Variants of a minibinder against bacterial N5-carboxyaminoimidazole ribonucleotide mutase

Target mutase sequence: MAKPASGSRETPRAGAGGAGARGQAGKRGKPVVGVLYGSTSDEPVIKECLQVLERFGVPYEAAVLSAHRMPEKTAAYARGARKRGLRVIVCGAGMAAHLPGVVASLTTLPVIGIPLCGSALEGVDALFSMVQMPAGVPVATVAVGKAGAKNAGVLAAQILALSDPALARRVEELKSRLEGGEKL

Starting minibinder sequence, 89 residues: QSLEEYLDLKEWSYEKARSAKELAIVAYKWMIHMNLKQKAFLMGMYKAAVAAGDKKLAKATKDRIDHVMKWYGENKVGLKKVQAELAAM

Predicted structure:
């Protein structure tokens, strides 16, 4: 089996009413990674990042935020993230690609950008927008698409592992499996 | 507090709402700046595609330029709107 089903998997337990917070994903503890993306159409790619975070046992929250359409919410998210306990923010953005740069300009947390393919330009436009940040305001940009989304999850886990020995061991285990030929 | 509750604008204090508007102005100025950088990049691609006779790439790039400039205009309108809202507080 490519993915072990073991570990500290948690069955979600929220209020039974069903109308509560949408984000049952990421409820296995106080979130330490925030994952933002601009449209629900990005979810097939973004879920690759979330699945990697789940595999590492990293608590996360995920939200659809558009810097263009929801500037106040995006700003409040970025400014308040550290105080809310987040340690890393991952931003997926396609064509417009404003989200990672806006968030990076408003937070002291590391921001990882996933450029998404949404046009005939194959994501080159999103990639350009993320890597062309001015000095002092970086976005740590990964590959376009699903491979990048997976690596955003790995990079987030690596950052957290600097202060979490159990997570560091899980990162070492991933490296060993990759050396043995497993694909993420 | 759930993320949805945290981001519910109707439940924000005056101070939180005002701070978010000040930061939104920063965000709009940044997005406007990036729209112009995106346009410059895409114009280079467009000129190269035209010179190469690659009509599909030229059209795709032109369509992206048009979209970026539409967002540029919308971001300028949004900036003025948030500035007015903040001034009215």
């Amino acid at each position: 089996m490519a993915k072990p089903a073991s570990g500290s998997r948690e069955t979600p337990r929220a209020g039974a009413g069903g109308a509560g917070a949408r984000g049952q994903a990421g409820k296995r503890g106080k979130p330490v990674v925030g994952v933002l993306y601009g449209s629900t159409s990005d979810e097939p790619v973004i879920k690759e990042c979330l699945q990697v975070l789940e595999r590492f046992g990293v608590p996360y929250e995920a939200a659809v935020l558009s810097a263009h359409r929801m500037p106040e919410k995006t700003a409040a998210y970025a400014r308040g993230a550290r105080k809310r306990g987040l340690r890393v923010i991952v931003c997926g953005a396609g064509m417009a690609a404003h989200l990672p740069g806006v968030v990076a300009s408003l937070t002291t947390l590391p921001v990882i950008g996933i450029p998404l393919c949404g046009s005939a330009l194959e994501g080159v436009d999103a990639l350009f927008s993320m890597v062309q940040m001015p000095a002092g305001v970086p976005v740590a940009t990964v590959a376009v698409g699903k491979a990048g989304a997976k690596n955003a999850g790995v990079l987030a886990a690596q950052i957290l592992a600097l202060s979490d020995p159990a997570l560091a061991r899980r990162v070492e285990e991933l490296k060993s499996r990759l050396e043995g030929g497993e694909k993420l | 507090q759930s993320l949805e509750e945290y981001l519910d604008l109707k439940e924000w204090s005056y101070e939180k709402a005002r701070s978010a508007k000040e930061l939104a102005i920063v965000a709009y100025k940044w997005m406007i700046h990036m729209n112009l950088k995106q346009k410059a990049f895409l114009m280079g691609m467009y000129k190269a595609a035209v010179a190469a006779g690659d009509k599909k790439l030229a059209k795709a790039t032109k369509d992206r330029i048009d979209h970026v400039m539409k967002w540029y205009g919308e971001n300028k309108v949004g900036l003025k709107k948030v500035q007015a809202e903040l001034a009215a507080m």

The site ran from a patch around target E61 and Y77, past P71 and E72, to a largely nonpolar surface that included V102, L106, F128 and M133, with H98 and S129 offering hydrogen bonds. The binder's first helix and the following loop covered the Y77 end, its second helix supplied most of the interface, and its third lay against target H68 and M95. All structures and effects on binding described here came from computation, not experiment.

Candidate 1 changed W to I at position 30, and the predicted effect was strongly negative against the starting design, which served as the current lead. Binder W30, in the second helix, had packed against target G101 and M133, whereas the variant could not be placed reliably. Isoleucine branches close to the backbone, which may have suited this helical position poorly.

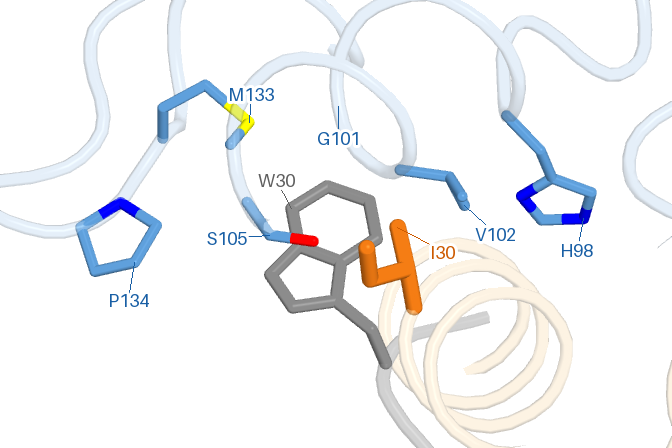
W to I at position 30, overlaid on the lead's pose, with the old side chain in gray, the new one in orange and target residues including G101 and M133 in blue. Only one of the repeated predictions is pictured each time, with dashes for its possible hydrogen bonds; the text goes by what most predictions agree on, which may be fewer bonds.

Candidate 2, W to N at position 12, had a large negative predicted effect. The tryptophan had reached from the binder's loop to target A76, and no dependable pose emerged without it. A small polar amide probably could not replace the ring's broad nonpolar face.

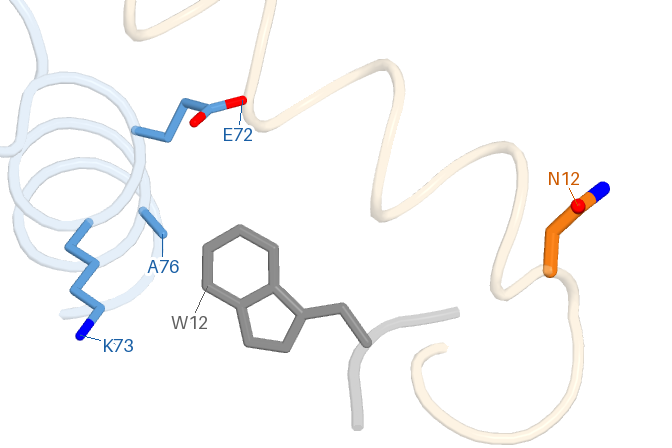
W to N at position 12, overlaid on the lead's pose beside target E72, K73 and A76.

Candidate 3 combined E to Y at position 4 with L to E at position 7, and the prediction was strongly negative. In the first helix, binder E4 had only grazed target A21, R22 and G23, while L7 had rested on target Y77. The new contacts were uncertain. Putting a charge in place of that leucine was a plausible cause, though the edits were not separated.

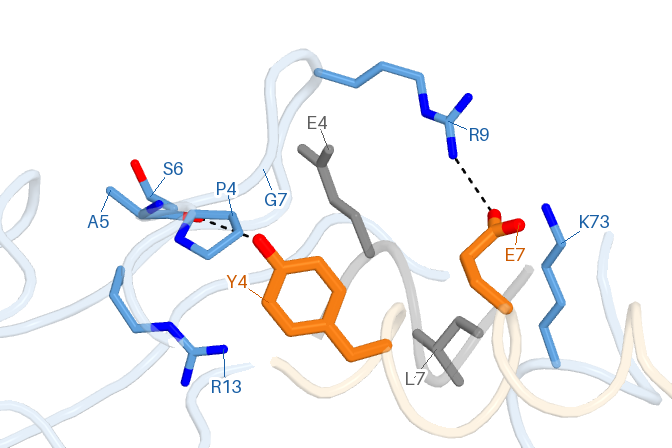
E to Y at position 4 and L to E at position 7, with target residues including R9, R13 and K73.

Candidate 4 carried L to I at position 3, A to E at position 20 and L to K at position 57, for a strongly negative predicted effect. Binder L3 had packed against target E61 and Y77, while A20 had only brushed target E72 and A75, and L57 target L121. With an edit in each helix and no trustworthy pose, the cause stayed open.

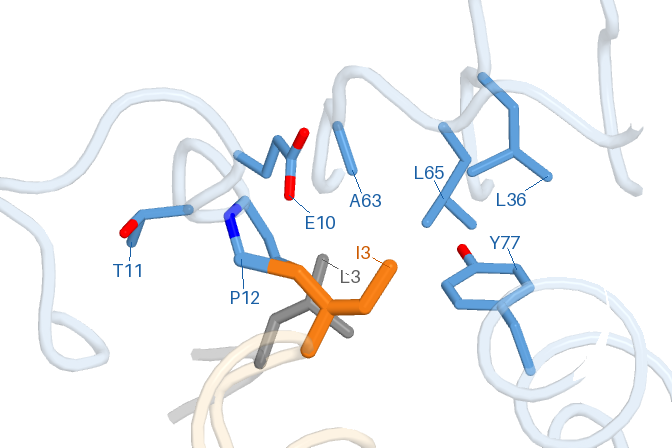
L to I at position 3, with target residues including A63, L65 and Y77.

For candidate 5, M to R at position 45, the predicted effect was negative and large. Binder M45, in the second helix, had made only marginal contact with target L121, yet the variant had no clear placement. That contact did not explain so large a change.

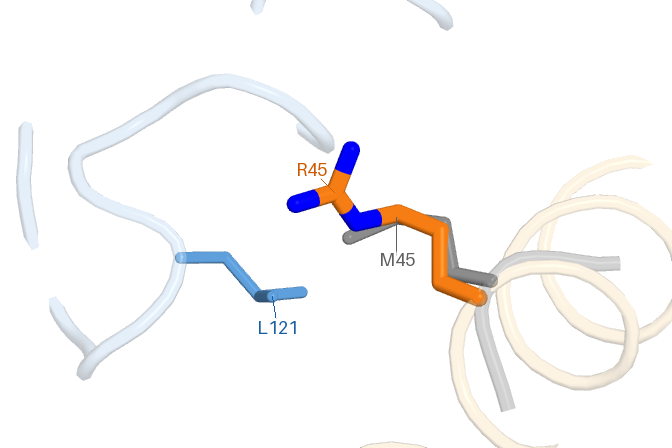
M to R at position 45, shown with target L121.

Candidate 6 joined A to Q at position 27, M to A at position 31 and F to Y at position 41, and its predicted effect was strongly negative. Along the second helix, binder A27 had met target V102, M31 had lain among target A67, H68, H98 and V102, and F41 had covered target V124 and F128. The variant's position was unresolved. Crowding at 27, a cavity at 31 or a buried hydroxyl at 41 could each have contributed.

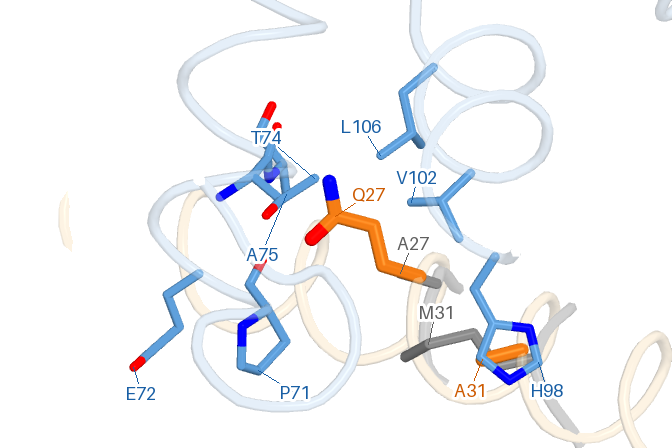
M to A at position 31 and A to Q at position 27, overlaid on the lead's pose near target P71, H98 and V102.

Candidate 7 paired W to L at position 30 with W to M at position 71, giving a large negative predicted effect. The edits removed the rings that had covered target G101 and M133 from the second helix and target H68, M95 and A96 from the third. No reliable pose remained. Shrinking both may have cost too much packing, but neither edit could be blamed individually.

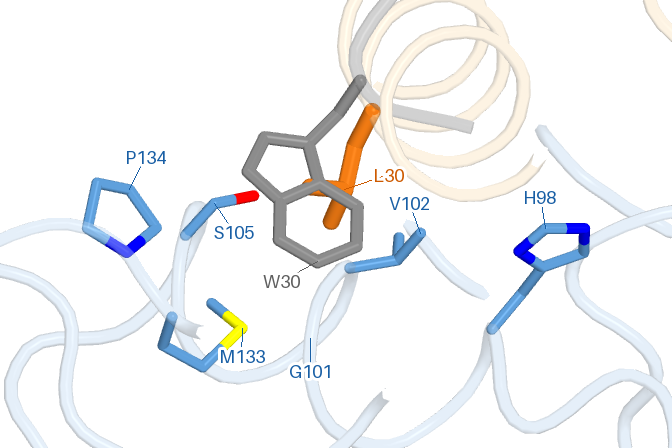
W to L at position 30, overlaid on the lead's pose near target G101, V102 and M133.

Candidate 8, L to E at position 23 with W to N at position 30, was negative in the prediction, though less severely than the preceding candidates. Binder L23 had leaned on target R79 and L106, and W30 on target G101 and M133. Polar replacements presumably matched this surface less well. Glutamate can pair with arginine, but the pose was too uncertain to support a salt bridge to target R79.

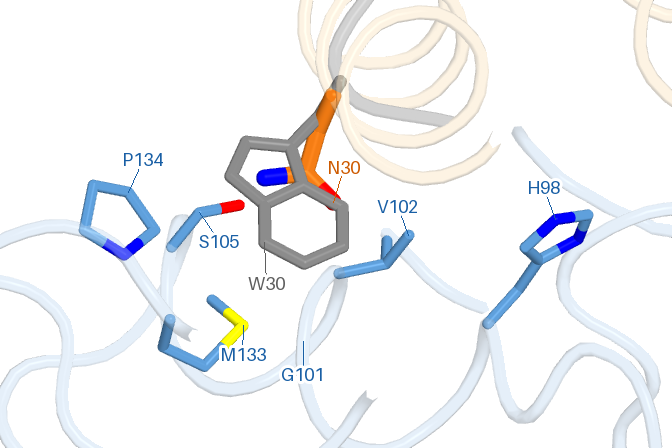
W to N at position 30, with target residues including G101, S105 and M133.

Candidate 9 made the edits L to N at position 3 and K to Y at position 37, with a strongly negative predicted effect. Binder L3 had sat against target E61 and Y77, and K37 had hydrogen bonded to the backbone of target Q132. The variant found no settled placement, perhaps through the loss of either interaction or both.

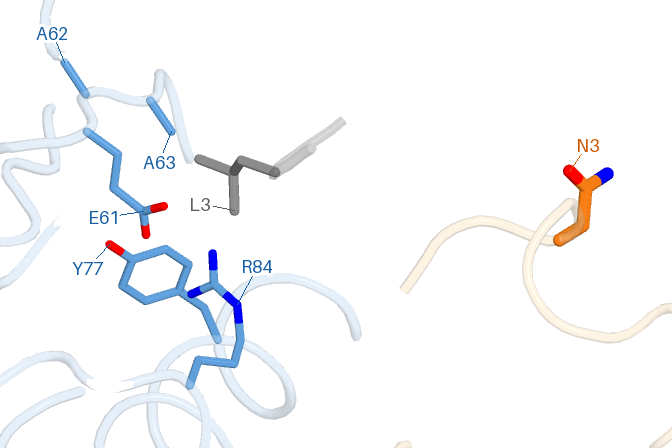
L to N at position 3, overlaid on the lead's pose near target E61, Y77 and R84.

In candidate 10, A to E at position 27 produced a large negative predicted effect. The methyl group of binder A27 had fitted against target V102, and the glutamate's contacts could not be established. A longer, charged side chain probably lacked both room and a partner there.

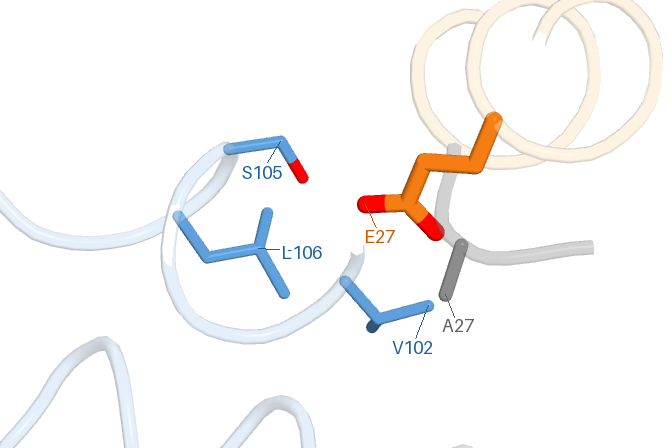
A to E at position 27, with target V102, S105 and L106.

Candidate 11 changed E to N at position 4 and M to L at position 31, and the computed effect was strongly negative. Binder E4 had been peripheral, whereas M31 had nestled among target A67, H68, H98 and V102. Branched leucine may have fitted worse than flexible methionine, although the second edit and an unreliable pose left this an inference.

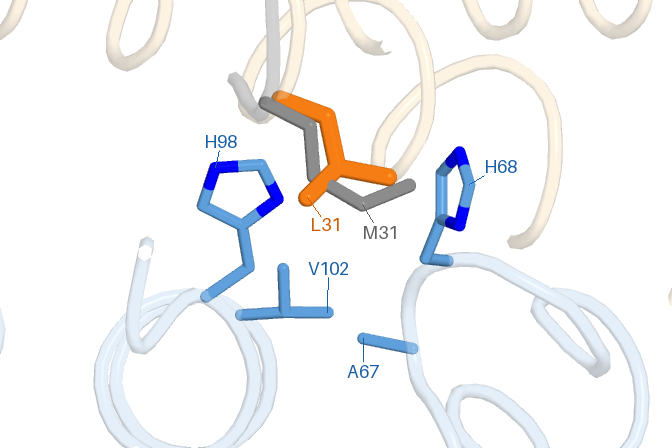
M to L at position 31, with target A67, H68, H98 and V102.

Candidate 12 combined V to A at position 26 with M to E at position 45, for a large negative predicted effect. Binder V26 had packed against target L106, and M45 had skimmed target L121. The variant's arrangement was uncertain. Alanine may have been too short to reach, but position 45 had already proved sensitive on its own.

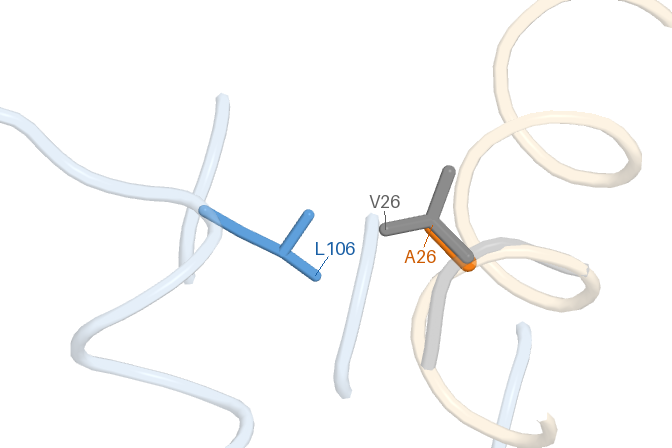
V to A at position 26, overlaid on the lead's pose beside target L106.

Candidate 13 changed L to P at position 9, and the predicted effect was strongly positive. This loop residue packed against target K73 both before and after. Elsewhere, binder L23 gained contact with target A75, and binder W30 gained a hydrogen bond to target S105. Proline restricts the backbone, so it may have steadied the loop and helped seat the second helix. This candidate became the current lead, and P9 was carried forward.

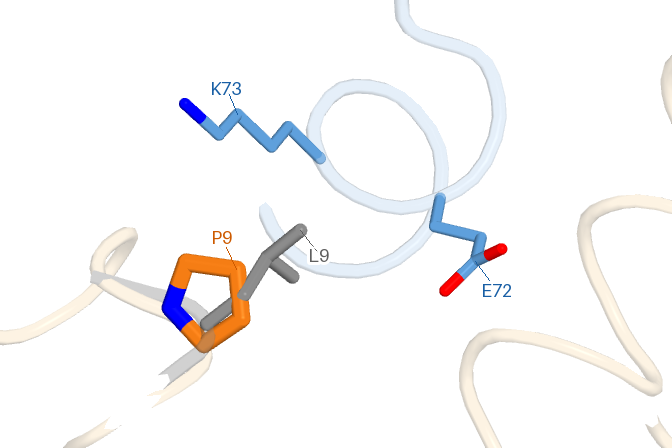
L to P at position 9, with target E72 and K73.

Candidate 14, L to K at position 3, had a strongly negative predicted effect against that new lead. Binder L3 had packed against target E61 and Y77, and the lysine variant could not be positioned with confidence. This single edit suggested that nonpolar packing mattered more here than a charge complementary to target E61.

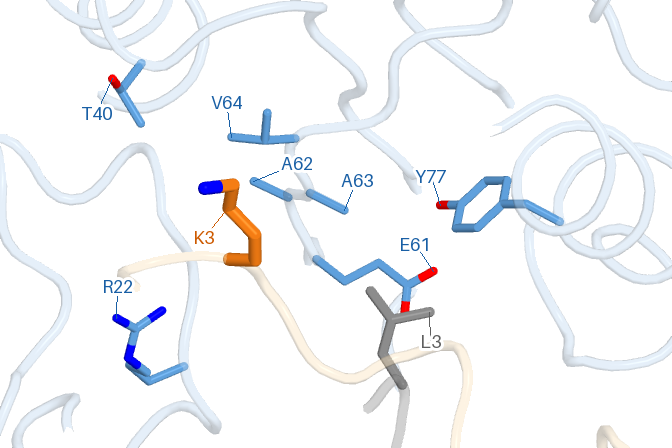
L to K at position 3, overlaid on the lead's pose near target E61, A63 and Y77.

Candidate 15 paired L to F at position 23 with W to L at position 30, and the prediction was positive. In the current lead, binder L23 had touched target A75 and R79, while F23 lay against target R79 and L106. Binder W30 had contacted target S105, M133, P134 and V137, while L30 gave up the S105 hydrogen bond and packed against target V102 and M133. Binder L7 also reached target L65, and binder W12 reached target K73.

Leucine at 30 was therefore acceptable here, and the contrast with candidate 7 could have reflected the retained W71, or the presence of P9 or F23, in the binder. Neither edit could be credited alone, and both passed into the current lead.

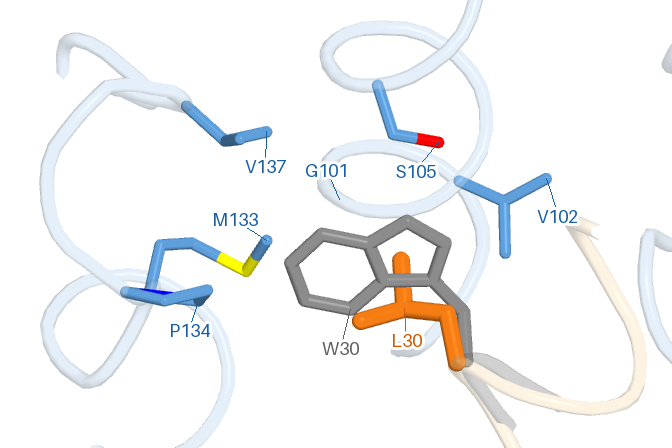
W to L at position 30, with target residues including V102, S105 and M133.

Candidate 16 carried F to G at position 23, Q to D at position 38 and R to A at position 64, with a positive predicted effect. Binder G23 kept only glancing contact with target A75, R79 and L106. Binder Q38 had touched target A96 and hydrogen bonded to target S129, whereas D38 hydrogen bonded to both target H98 and S129. In the third helix, binder R64 had packed against target M95, S119 and L121 and formed a salt bridge with target D125, but A64 scarcely reached target L121.

Elsewhere, binder S19 gained a backbone hydrogen bond to target R79, binder L30 met target G101, and binder K37 met target F128. The short carboxylate may have suited its two polar partners, and the smaller side chains may have let the helices settle differently, but these contributions were not isolated. All three edits were kept.

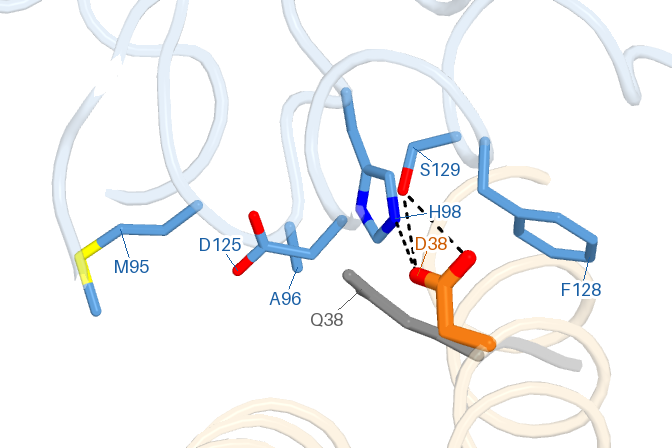
Q to D at position 38, with target residues including A96, H98 and S129.

Candidate 16 was the best design overall, with a confidently modelled interface and a strongly positive predicted effect relative to the start. It differed from the starting binder by P9, G23, L30, D38 and A64.

Final sequence: QSLEEYLDPKEWSYEKARSAKEGAIVAYKLMIHMNLKDKAFLMGMYKAAVAAGDKKLAKATKDAIDHVMKWYGENKVGLKKVQAELAAM

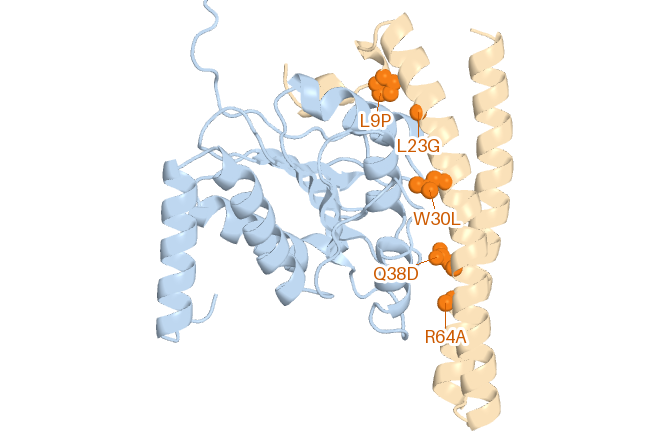
The whole final complex, with the target in pale blue, the binder in pale orange and the side chains that differ from the start as orange spheres.

Taken together, the predictions favored a nonpolar face on the binder's second helix: a small A27 against target V102, leucine or tryptophan at 30 against target M133, and M31 beside target H68 and H98. Binder V26 and F41 extended that face and W71 flanked it, although these three and M31 were only edited alongside other positions. The favored design added hydrogen bonds from binder K37 to target Q132 and from binder D38 to target H98 and S129. At the other end, the predictions favored binder L3 and L7 on target Y77, W12 on target A76, and proline at loop position 9, the only gain traced to a single edit. Large side chains at binder positions 23 and 64 appeared dispensable in the presence of D38. The clearest things to avoid in the binder, each unfavorable in the predictions as a single edit, were lysine at 3, asparagine at 12, glutamate at 27, isoleucine at 30 and arginine at 45.